The target was a bacterial CoA-binding domain-containing protein.

Target sequence: MVYASRADTIERALAESRVIAVVGLSPKPERDSHRVAAYLQQQGYRIIPVYPRGQEILGERVYPSLEAIPPDIRVDLVDVFRRGPDTPPVAEAAVRRGARFLWLQLGIRCERSRELAEAAGLEVVMDACMMIEHRLRNPAGRGEISGGTGEPGTGPGAGPD

Starting minibinder sequence: SFEELIRKLAEIEDKFMARVEELMEMAREGAGMTAEDVMRVYRNILRDREEDKEIEVREARAQ

Co-folded model of the target and the binder:
């Protein structure tokens, strides 16, 4: 889009993504990264956990880095739960991976990461929660945006494995 | 056209109001949001509304 707003970018990221690599996805259910990833999985997105240890989170195989994800898995969006200054290496990895979107979660901003990703043609969202933005656009019973799958009741159990 | 611009601006206001209503519902539910989170999200919704309006005006002027 020639004149895309932040809101338009968010809408496109949520509507056009199917496979989301979540960098910093904690195995602890009470952590924001886990709650957000679980919500997205329930909405039909395929979640690929990226975390330094463990074998499985939310029923999905854990990879220690974006580079470790098998290349036959097409990652549409990289969702980042890292401190802003630590995000440029993740942005570089998202570029090398050929993702379409880079998303820095609520409270996370890094202009360097945005510059790196946008220079390579990725679209960037910063300082937003994917769960919140999805819900703001898809309140119960209204369904304004249909990211992930479109089948009701096909939450996390419809994924691979 | 001017009429098309006004319609687009009205749609932006409708989306804004719907998002504010949903944010209020999330806050009532105690959706794990601190007061700071709520304020940050509200501030972002406000900013998004204004950005969308600016883009629509710019595009209308380019036509």
């Amino acid at each position: 889009m020639v004149y895309a707003s932040r809101a338009d970018t968010i809408e496109r990221a949520l509507a056009e993504s199917r496979v989301i690599a979540v960098v910093g996805l904690s195995p602890k259910p009470e952590r924001d990264s886990h709650r957000v990833a679980a919500y997205l999985q329930q909405q039909g997105y395929r979640i690929i956990p990226v975390y330094p240890r463990g074998q499985e989170i939310l029923g999905e195989r854990v990879y220690p880095s974006l580079e470790a994800i098998p290349p036959d898995i097409r990652v549409d969006l990289v969702d980042v739960f890292r401190r802003g200054p630590d995000t440029p290496p993740v942005a570089e990895a998202a570029v090398r991976r050929g993702a379409r979107f880079l998303w820095l979660q609520l409270g996370i901003r890094c202009e360097r990461s945005r510059e790196l990703a946008e220079a390579a043609g990725l679209e960037v969202v910063m300082d937003a929660c994917m769960m919140i933005e999805h819900r703001l656009r898809n309140p119960a019973g209204r369904g304004e945006i249909s990211g992930g799958t479109g089948e009701p009741g096909t939450g996390p159990g419809a994924g691979p494995d | 056209s001017f009429e098309e611009l006004i319609r687009k601006l009205a749609e932006i206001e409708d989306k804004f109001m719907a998002r504010v209503e949903e944010l209020m519902e999330m806050a009532r539910e105690g959706a794990g949001m601190t007061a700071e989170d709520v304020m940050r999200v509200y501030r972002n919704i406000l900013r998004d509304r204004e950005e969308d309006k600016e883009i629509e005006v710019r595009e209308a002027r380019a036509q």

All structures and binding effects described here were computed, not measured.

## Mutant 1: Glu29 and Glu59

Changing binder glutamate 29 to aspartate and glutamate 59 to proline made the modelled interaction far weaker than that of the starting design, which remained the current lead. Glu29 had formed a salt bridge with target Arg135, while Glu59 only grazed target Tyr3. The mutant could not be placed reliably. Proline may have disrupted the second helix, or the shorter aspartate may have fallen short of its partner.

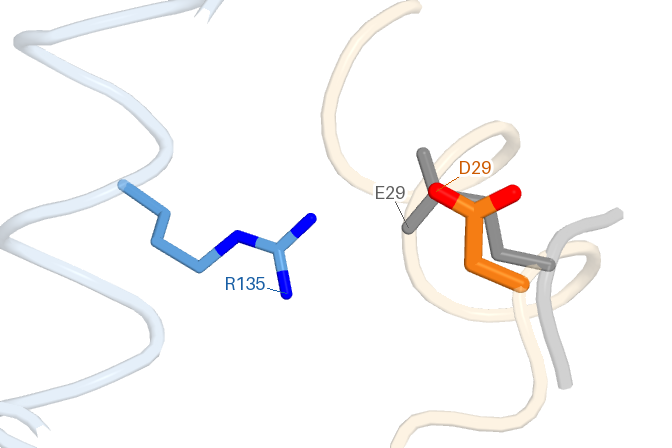
Glutamate 29 to aspartate beside target Arg135, with the old side chain gray, the new one orange and the target blue. In every panel, a dashed line is a polar contact in that particular model; the text goes by what most predictions agree on, which may be fewer bonds.

## Mutant 2: Asp48

Aspartate 48 to glutamate was predicted to be neutral and was not kept. Both acids formed a salt bridge with target Arg6, touched target Ala7 and sat near the like charge of target Glu133. The extra methylene added packing against that arginine without evident benefit.

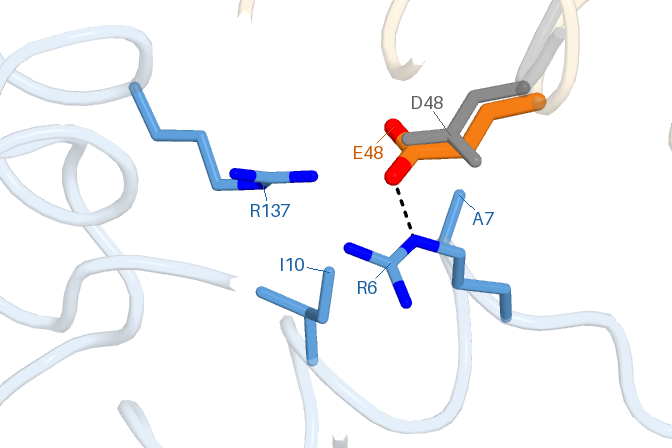
Aspartate 48 to glutamate, with target Arg6, Ala7, Ile10 and Arg137.

## Mutant 3: Val41 and Ile55

Valine 41 to glutamate, paired with isoleucine 55 to tryptophan, underperformed badly in silico. Val41 had rested against target Leu106 and Ile132, and Ile55 against target Tyr3 and Ser5. No dependable binding mode emerged. Burying a charge among hydrophobic side chains was a plausible cost, though the bulky tryptophan could also have contributed.

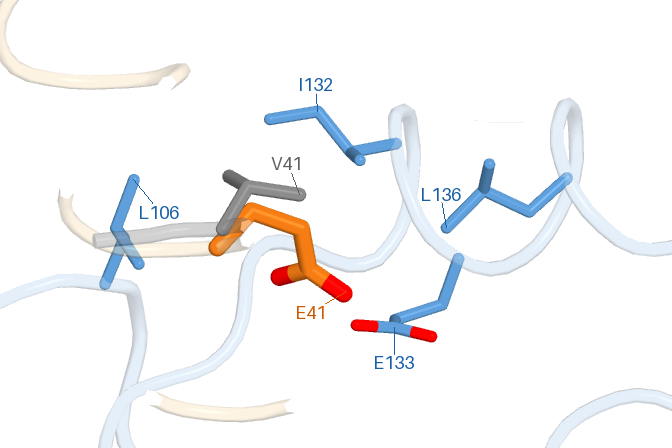
Valine 41 to glutamate, with target Leu106, Ile132, Glu133 and Leu136.

## Mutant 4: Val20

Valine 20 to threonine was predicted to be strongly deleterious. Val20, in the first helix, had no steady contact with the target, yet the mutant's placement became uncertain. Interface contacts did not explain this; the added hydroxyl may have disturbed the binder's own packing.

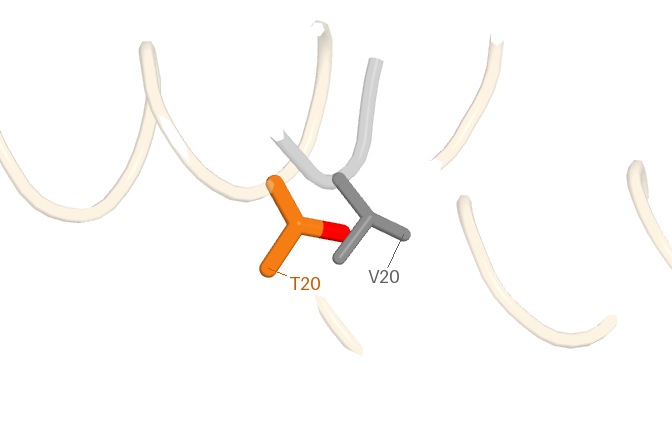
Valine 20 to threonine, with no target residue close enough to draw.

## Mutant 5: Glu51

The modelled interaction got weaker with glutamate 51 to leucine. From the second helix, Glu51 had leaned on target Ser5 and hydrogen-bonded to the backbone of target Arg6. Leucine, whose side chain cannot form that bond, kept no lasting contact, suggesting that this site preferred a polar group.

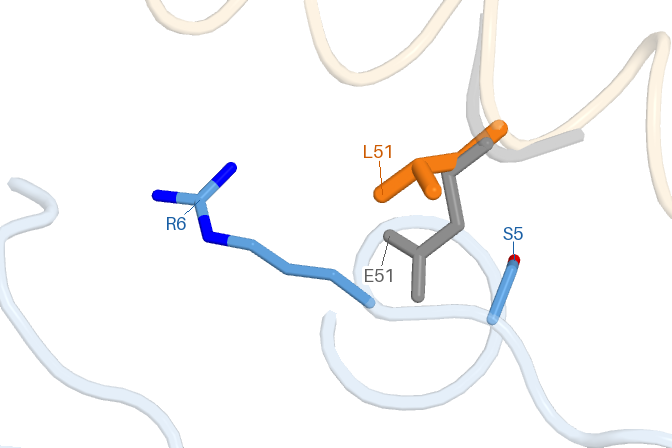
Glutamate 51 to leucine, with target Ser5 and Arg6.

## Mutant 6: Val41

Valine 41 to threonine outperformed the starting design in silico and became the current lead. Where valine had nestled against target Leu106 and Ile132, threonine only brushed those residues and target Leu136. Binder Arg40 gained packing against target Asp127, and binder Arg47 no longer sat near the like charge of target Arg6. A small, uncharged polar residue may have let the second helix settle more favorably.

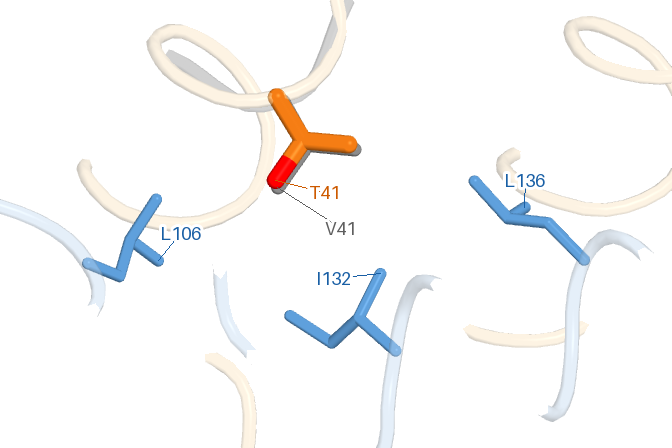
Valine 41 to threonine, with target Leu106, Ile132 and Leu136.

## Mutant 7: Met33

With methionine 33 to leucine, the modelled interaction became much weaker than the current lead's. Met33, in the loop between the helices, had lain against target Ile132, and the mutant had no trustworthy bound position. Both side chains are hydrophobic, and the old contact offered no clear explanation.

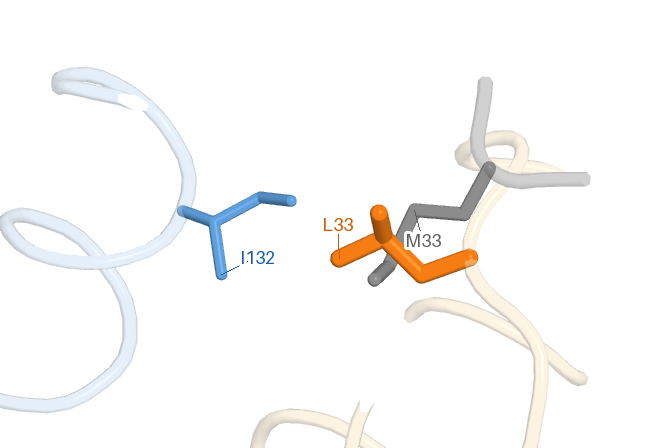
Methionine 33 to leucine, laid onto the earlier design's pose beside target Ile132.

## Mutant 8: Arg58

Arginine 58 to lysine left the modelled interaction essentially unchanged and was not carried forward. Arginine had only skimmed target Tyr3, whereas lysine made fuller contact, as did binder Glu59. Extra packing at this end of the second helix appeared to count for little.

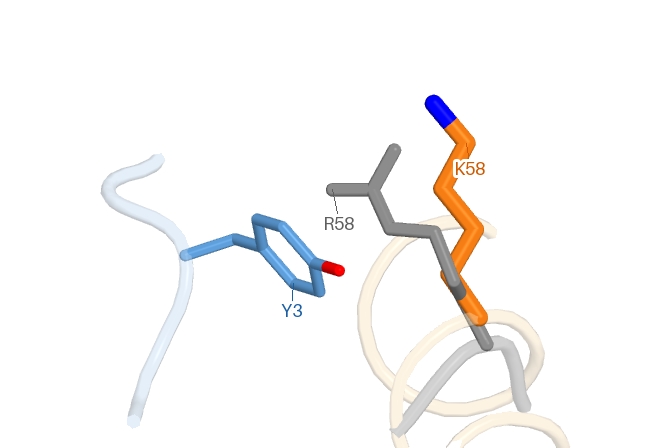
Arginine 58 to lysine, with target Tyr3.

## Mutant 9: Arg19 and Glu22

Together, arginine 19 to tryptophan and glutamate 22 to tyrosine were predicted to be highly deleterious. In the first helix, Arg19 had formed a salt bridge with target Glu11 while lying near the like charge of target Arg137. Glu22 had touched target Leu136 and Pro139. The mutant gave no reliable complex, perhaps because two aromatic rings crowded this patch.

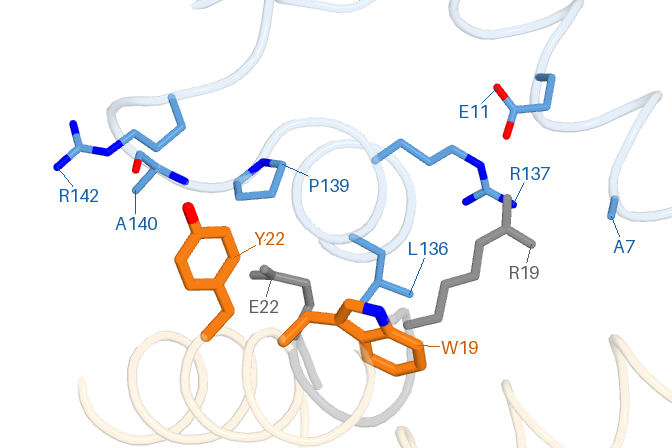
Arginine 19 to tryptophan and glutamate 22 to tyrosine, laid onto the earlier design's pose near target Glu11, Leu136, Arg137 and Pro139.

## Mutant 10: Gly32, Glu51 and Arg58

A mutant combining glycine 32 to glutamate, glutamate 51 to leucine and arginine 58 to leucine severely underperformed in silico. Gly32 had made a backbone hydrogen bond to target Arg35, Glu51 had engaged target Ser5 and Arg6, and Arg58 had grazed target Tyr3. The new contacts could not be established. Leu51 had already been unfavorable alone, and losing the flexible glycine may also have strained the loop.

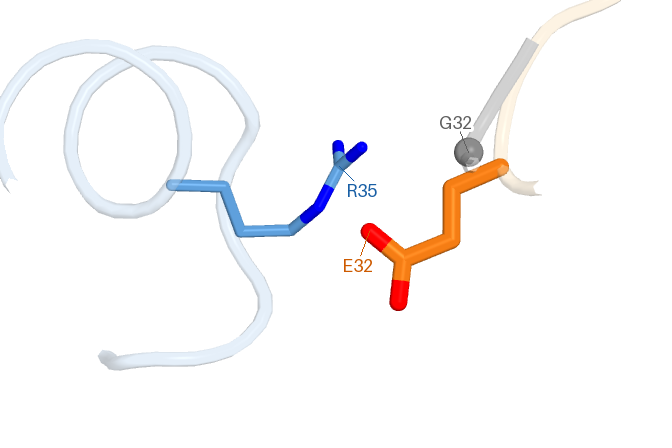
Glycine 32 to glutamate, laid onto the earlier design's pose beside target Arg35.

## Mutant 11: Arg19, Gly32 and Asn44

Arginine 19 to glutamine, glycine 32 to lysine and asparagine 44 to threonine together made the modelled interaction far weaker, leaving the binder's position in doubt. The mutations put at risk, respectively, a salt bridge to target Glu11, a backbone hydrogen bond to target Arg35 and a hydrogen bond to the backbone of target Asp127. Asn44 had also rested against target Arg6. No single mutation could be blamed.

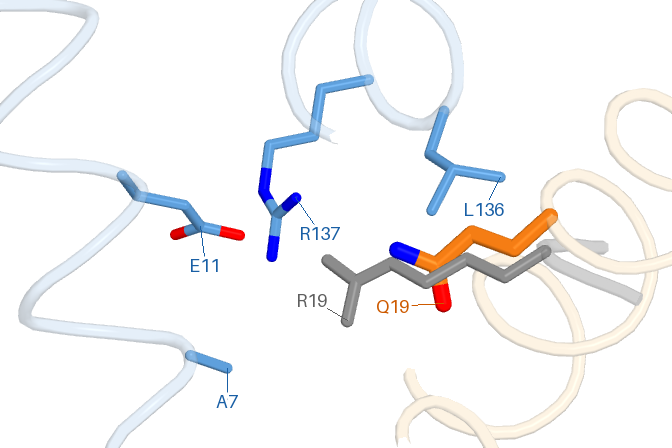
Arginine 19 to glutamine, with target Ala7, Glu11, Leu136 and Arg137.

## Mutant 12: Glu51 and Glu59

Glutamate 51 to tryptophan with glutamate 59 to isoleucine was predicted to be deleterious. Trp51 hydrogen-bonded to the backbone of target Ala4 but gave up target Ser5 and Arg6, while binder Asp48 shifted its packing from target Ala7 to Arg6. Neither residue at binder position 59 held a steady contact. As with leucine, losing Glu51's contacts was a likely cost, though it was not isolated here.

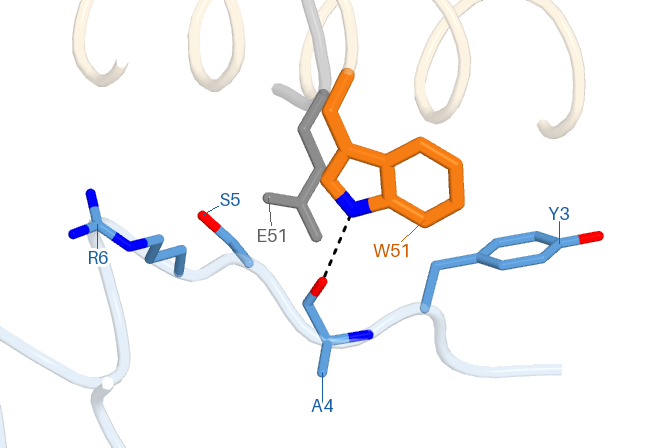
Glutamate 51 to tryptophan, with target Tyr3, Ala4, Ser5 and Arg6.

## Mutant 13: Arg61

Arginine 61 to leucine was predicted to be beneficial and joined Thr41 in the current lead. Neither side chain, near the binder's C-terminus, consistently reached the target. Binder Asp48 gained packing against target Arg6, but the effect was presumably indirect and the contacts left its cause unclear.

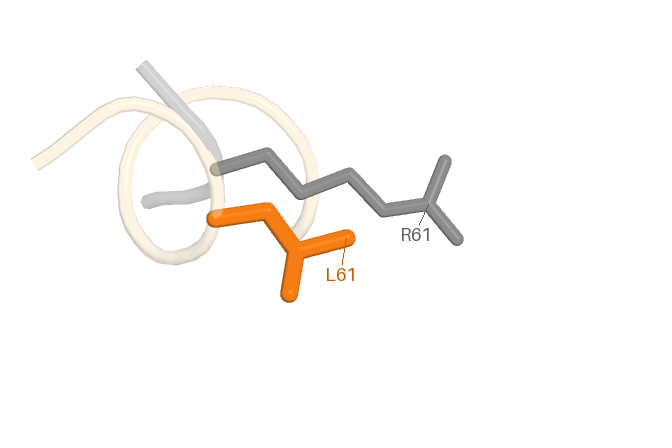
Arginine 61 to leucine, with no target residue near enough to show.

## Mutant 14: Asp52

Aspartate 52 to asparagine roughly matched the current lead in silico and was not retained. Both side chains hydrogen-bonded to target Ser5, suggesting that the bond mattered more than the charge. Binder Glu22 gained packing against target Arg135, while binder Asp48 lost its packing against target Arg6.

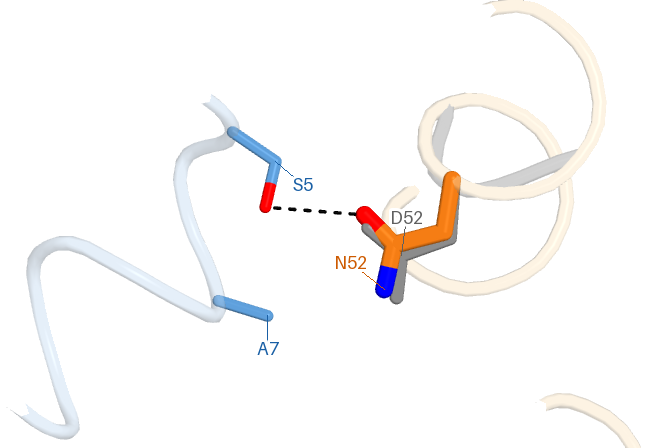
Aspartate 52 to asparagine, with target Ser5 and Ala7.

## Mutant 15: Met33 and Ala60

Methionine 33 to leucine, now with alanine 60 to tyrosine, made the modelled interaction stronger, and both entered the current lead. Leu33 kept methionine's contact with target Ile132, binder Arg19 gained one with target Leu136, and Tyr60, like alanine, had no steady partner. Leu33 had fared very poorly before Tyr60 and Leu61 were present, so its effect apparently depended on the surrounding sequence. The contacts did not explain the reversal.

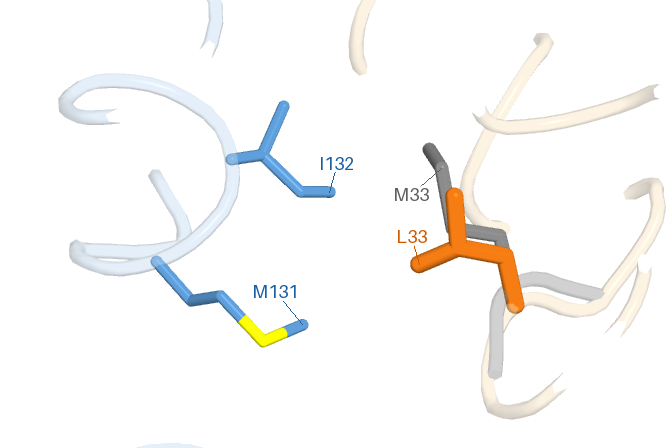
Methionine 33 to leucine, with target Met131 and Ile132.

## Mutant 16: Ile6, Asp14 and Arg19

The combination of isoleucine 6 to glutamine, aspartate 14 to arginine and arginine 19 to leucine outperformed the current lead in silico and replaced it. Binder positions 6 and 14 made no regular target contact before or after. Leu19 still lay against target Leu136 and Arg137, without arginine's like charge beside the latter.

Binder Lys15 took over the salt bridge to target Glu11, Phe16 met target Ala7 and Leu23 met target Leu136, although Glu22 lost a salt bridge to target Arg135. Relief of repulsion may have seated the first helix better, but the gain belonged to the three mutations jointly.

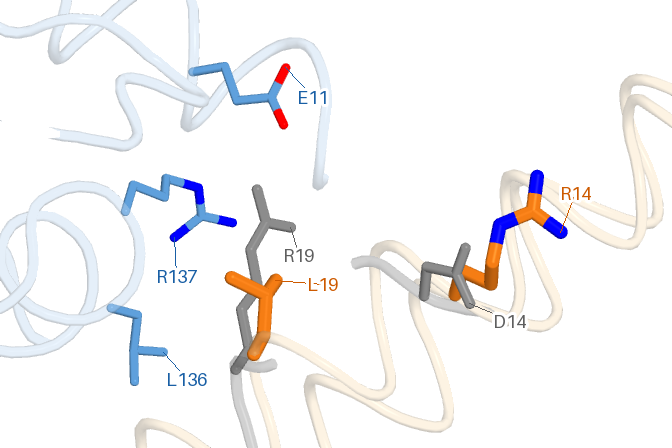
Arginine 19 to leucine and aspartate 14 to arginine, with target Glu11, Leu136 and Arg137.

## Mutant 17: Glu22, Asp37 and Asn44

Glutamate 22 to isoleucine, aspartate 37 to tryptophan and asparagine 44 to aspartate were jointly predicted to be very deleterious, with no credible bound arrangement. Glu22 had contacted target Leu136 and Pro139, and Asp37 target Leu106. Asn44 had hydrogen-bonded to the backbone of target Asp127. Aspartate lacks asparagine's donor group and would bring a negative charge near that acid, which may explain part of the loss.

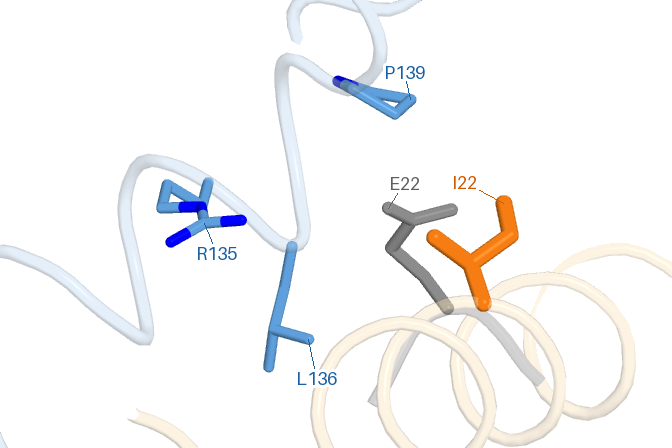
Glutamate 22 to isoleucine, laid onto the earlier design's pose near target Arg135, Leu136 and Pro139.

## Mutant 18: Asp37

The modelled interaction held steady with aspartate 37 to methionine, so the current lead stood. Methionine preserved the contact with target Leu106 and also reached target Ile132, but the added hydrophobic contact brought no clear advantage.

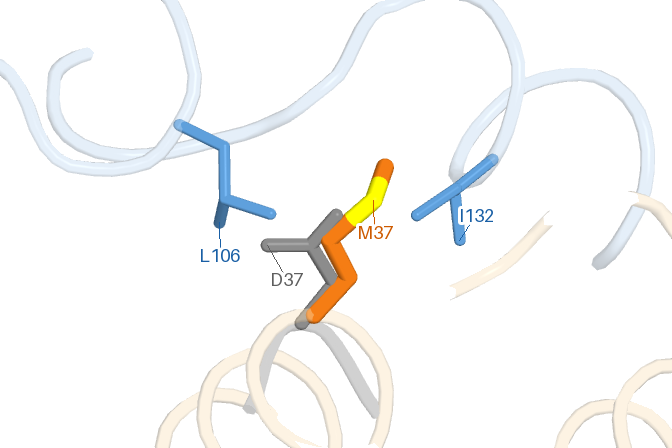
Aspartate 37 to methionine, with target Leu106 and Ile132.

## The best design and what the predictions favored

Mutant 16 was the best overall and far outperformed the starting design in silico. It differed from the start at Gln6, Arg14, Leu19, Leu33, Thr41, Tyr60 and Leu61.

Final sequence: SFEELQRKLAEIERKFMALVEELMEMAREGAGLTAEDVMRTYRNILRDREEDKEIEVREYLAQ

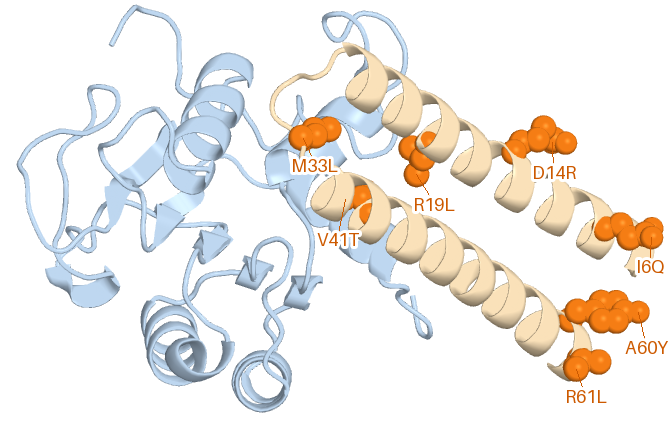
The whole final complex, with the target pale blue, the binder pale orange and side chains that differ from the start as orange spheres.

The predictions favored aliphatic side chains over target Ile132 and Leu136, supplied by binder Leu19, Leu23, Met26 and, depending on context, Leu33. Nearby, small, uncharged Thr41 was preferred to valine. The best binder paired Lys15 with target Glu11 and had no positive charge at position 19, beside target Arg137.

Along the second helix, the favored contacts were largely polar. Binder Arg40 and Asn44 engaged target Asp127, an acid at position 48 paired with target Arg6, and Glu51 hydrogen-bonded to that arginine's backbone. Either aspartate or asparagine at position 52 served target Ser5, and Ile55 covered target Tyr3. Extra packing from binder positions 37, 48 or 58 made little difference in the single mutants tried.

The predictions disfavored hydrophobic replacements for binder Glu51 and threonine in place of Val20. On the less certain evidence of combined mutations, they also argued against replacing Gly32 or Asn44, placing a charge at position 41, putting aromatics at both 19 and 22, and introducing proline into the second helix.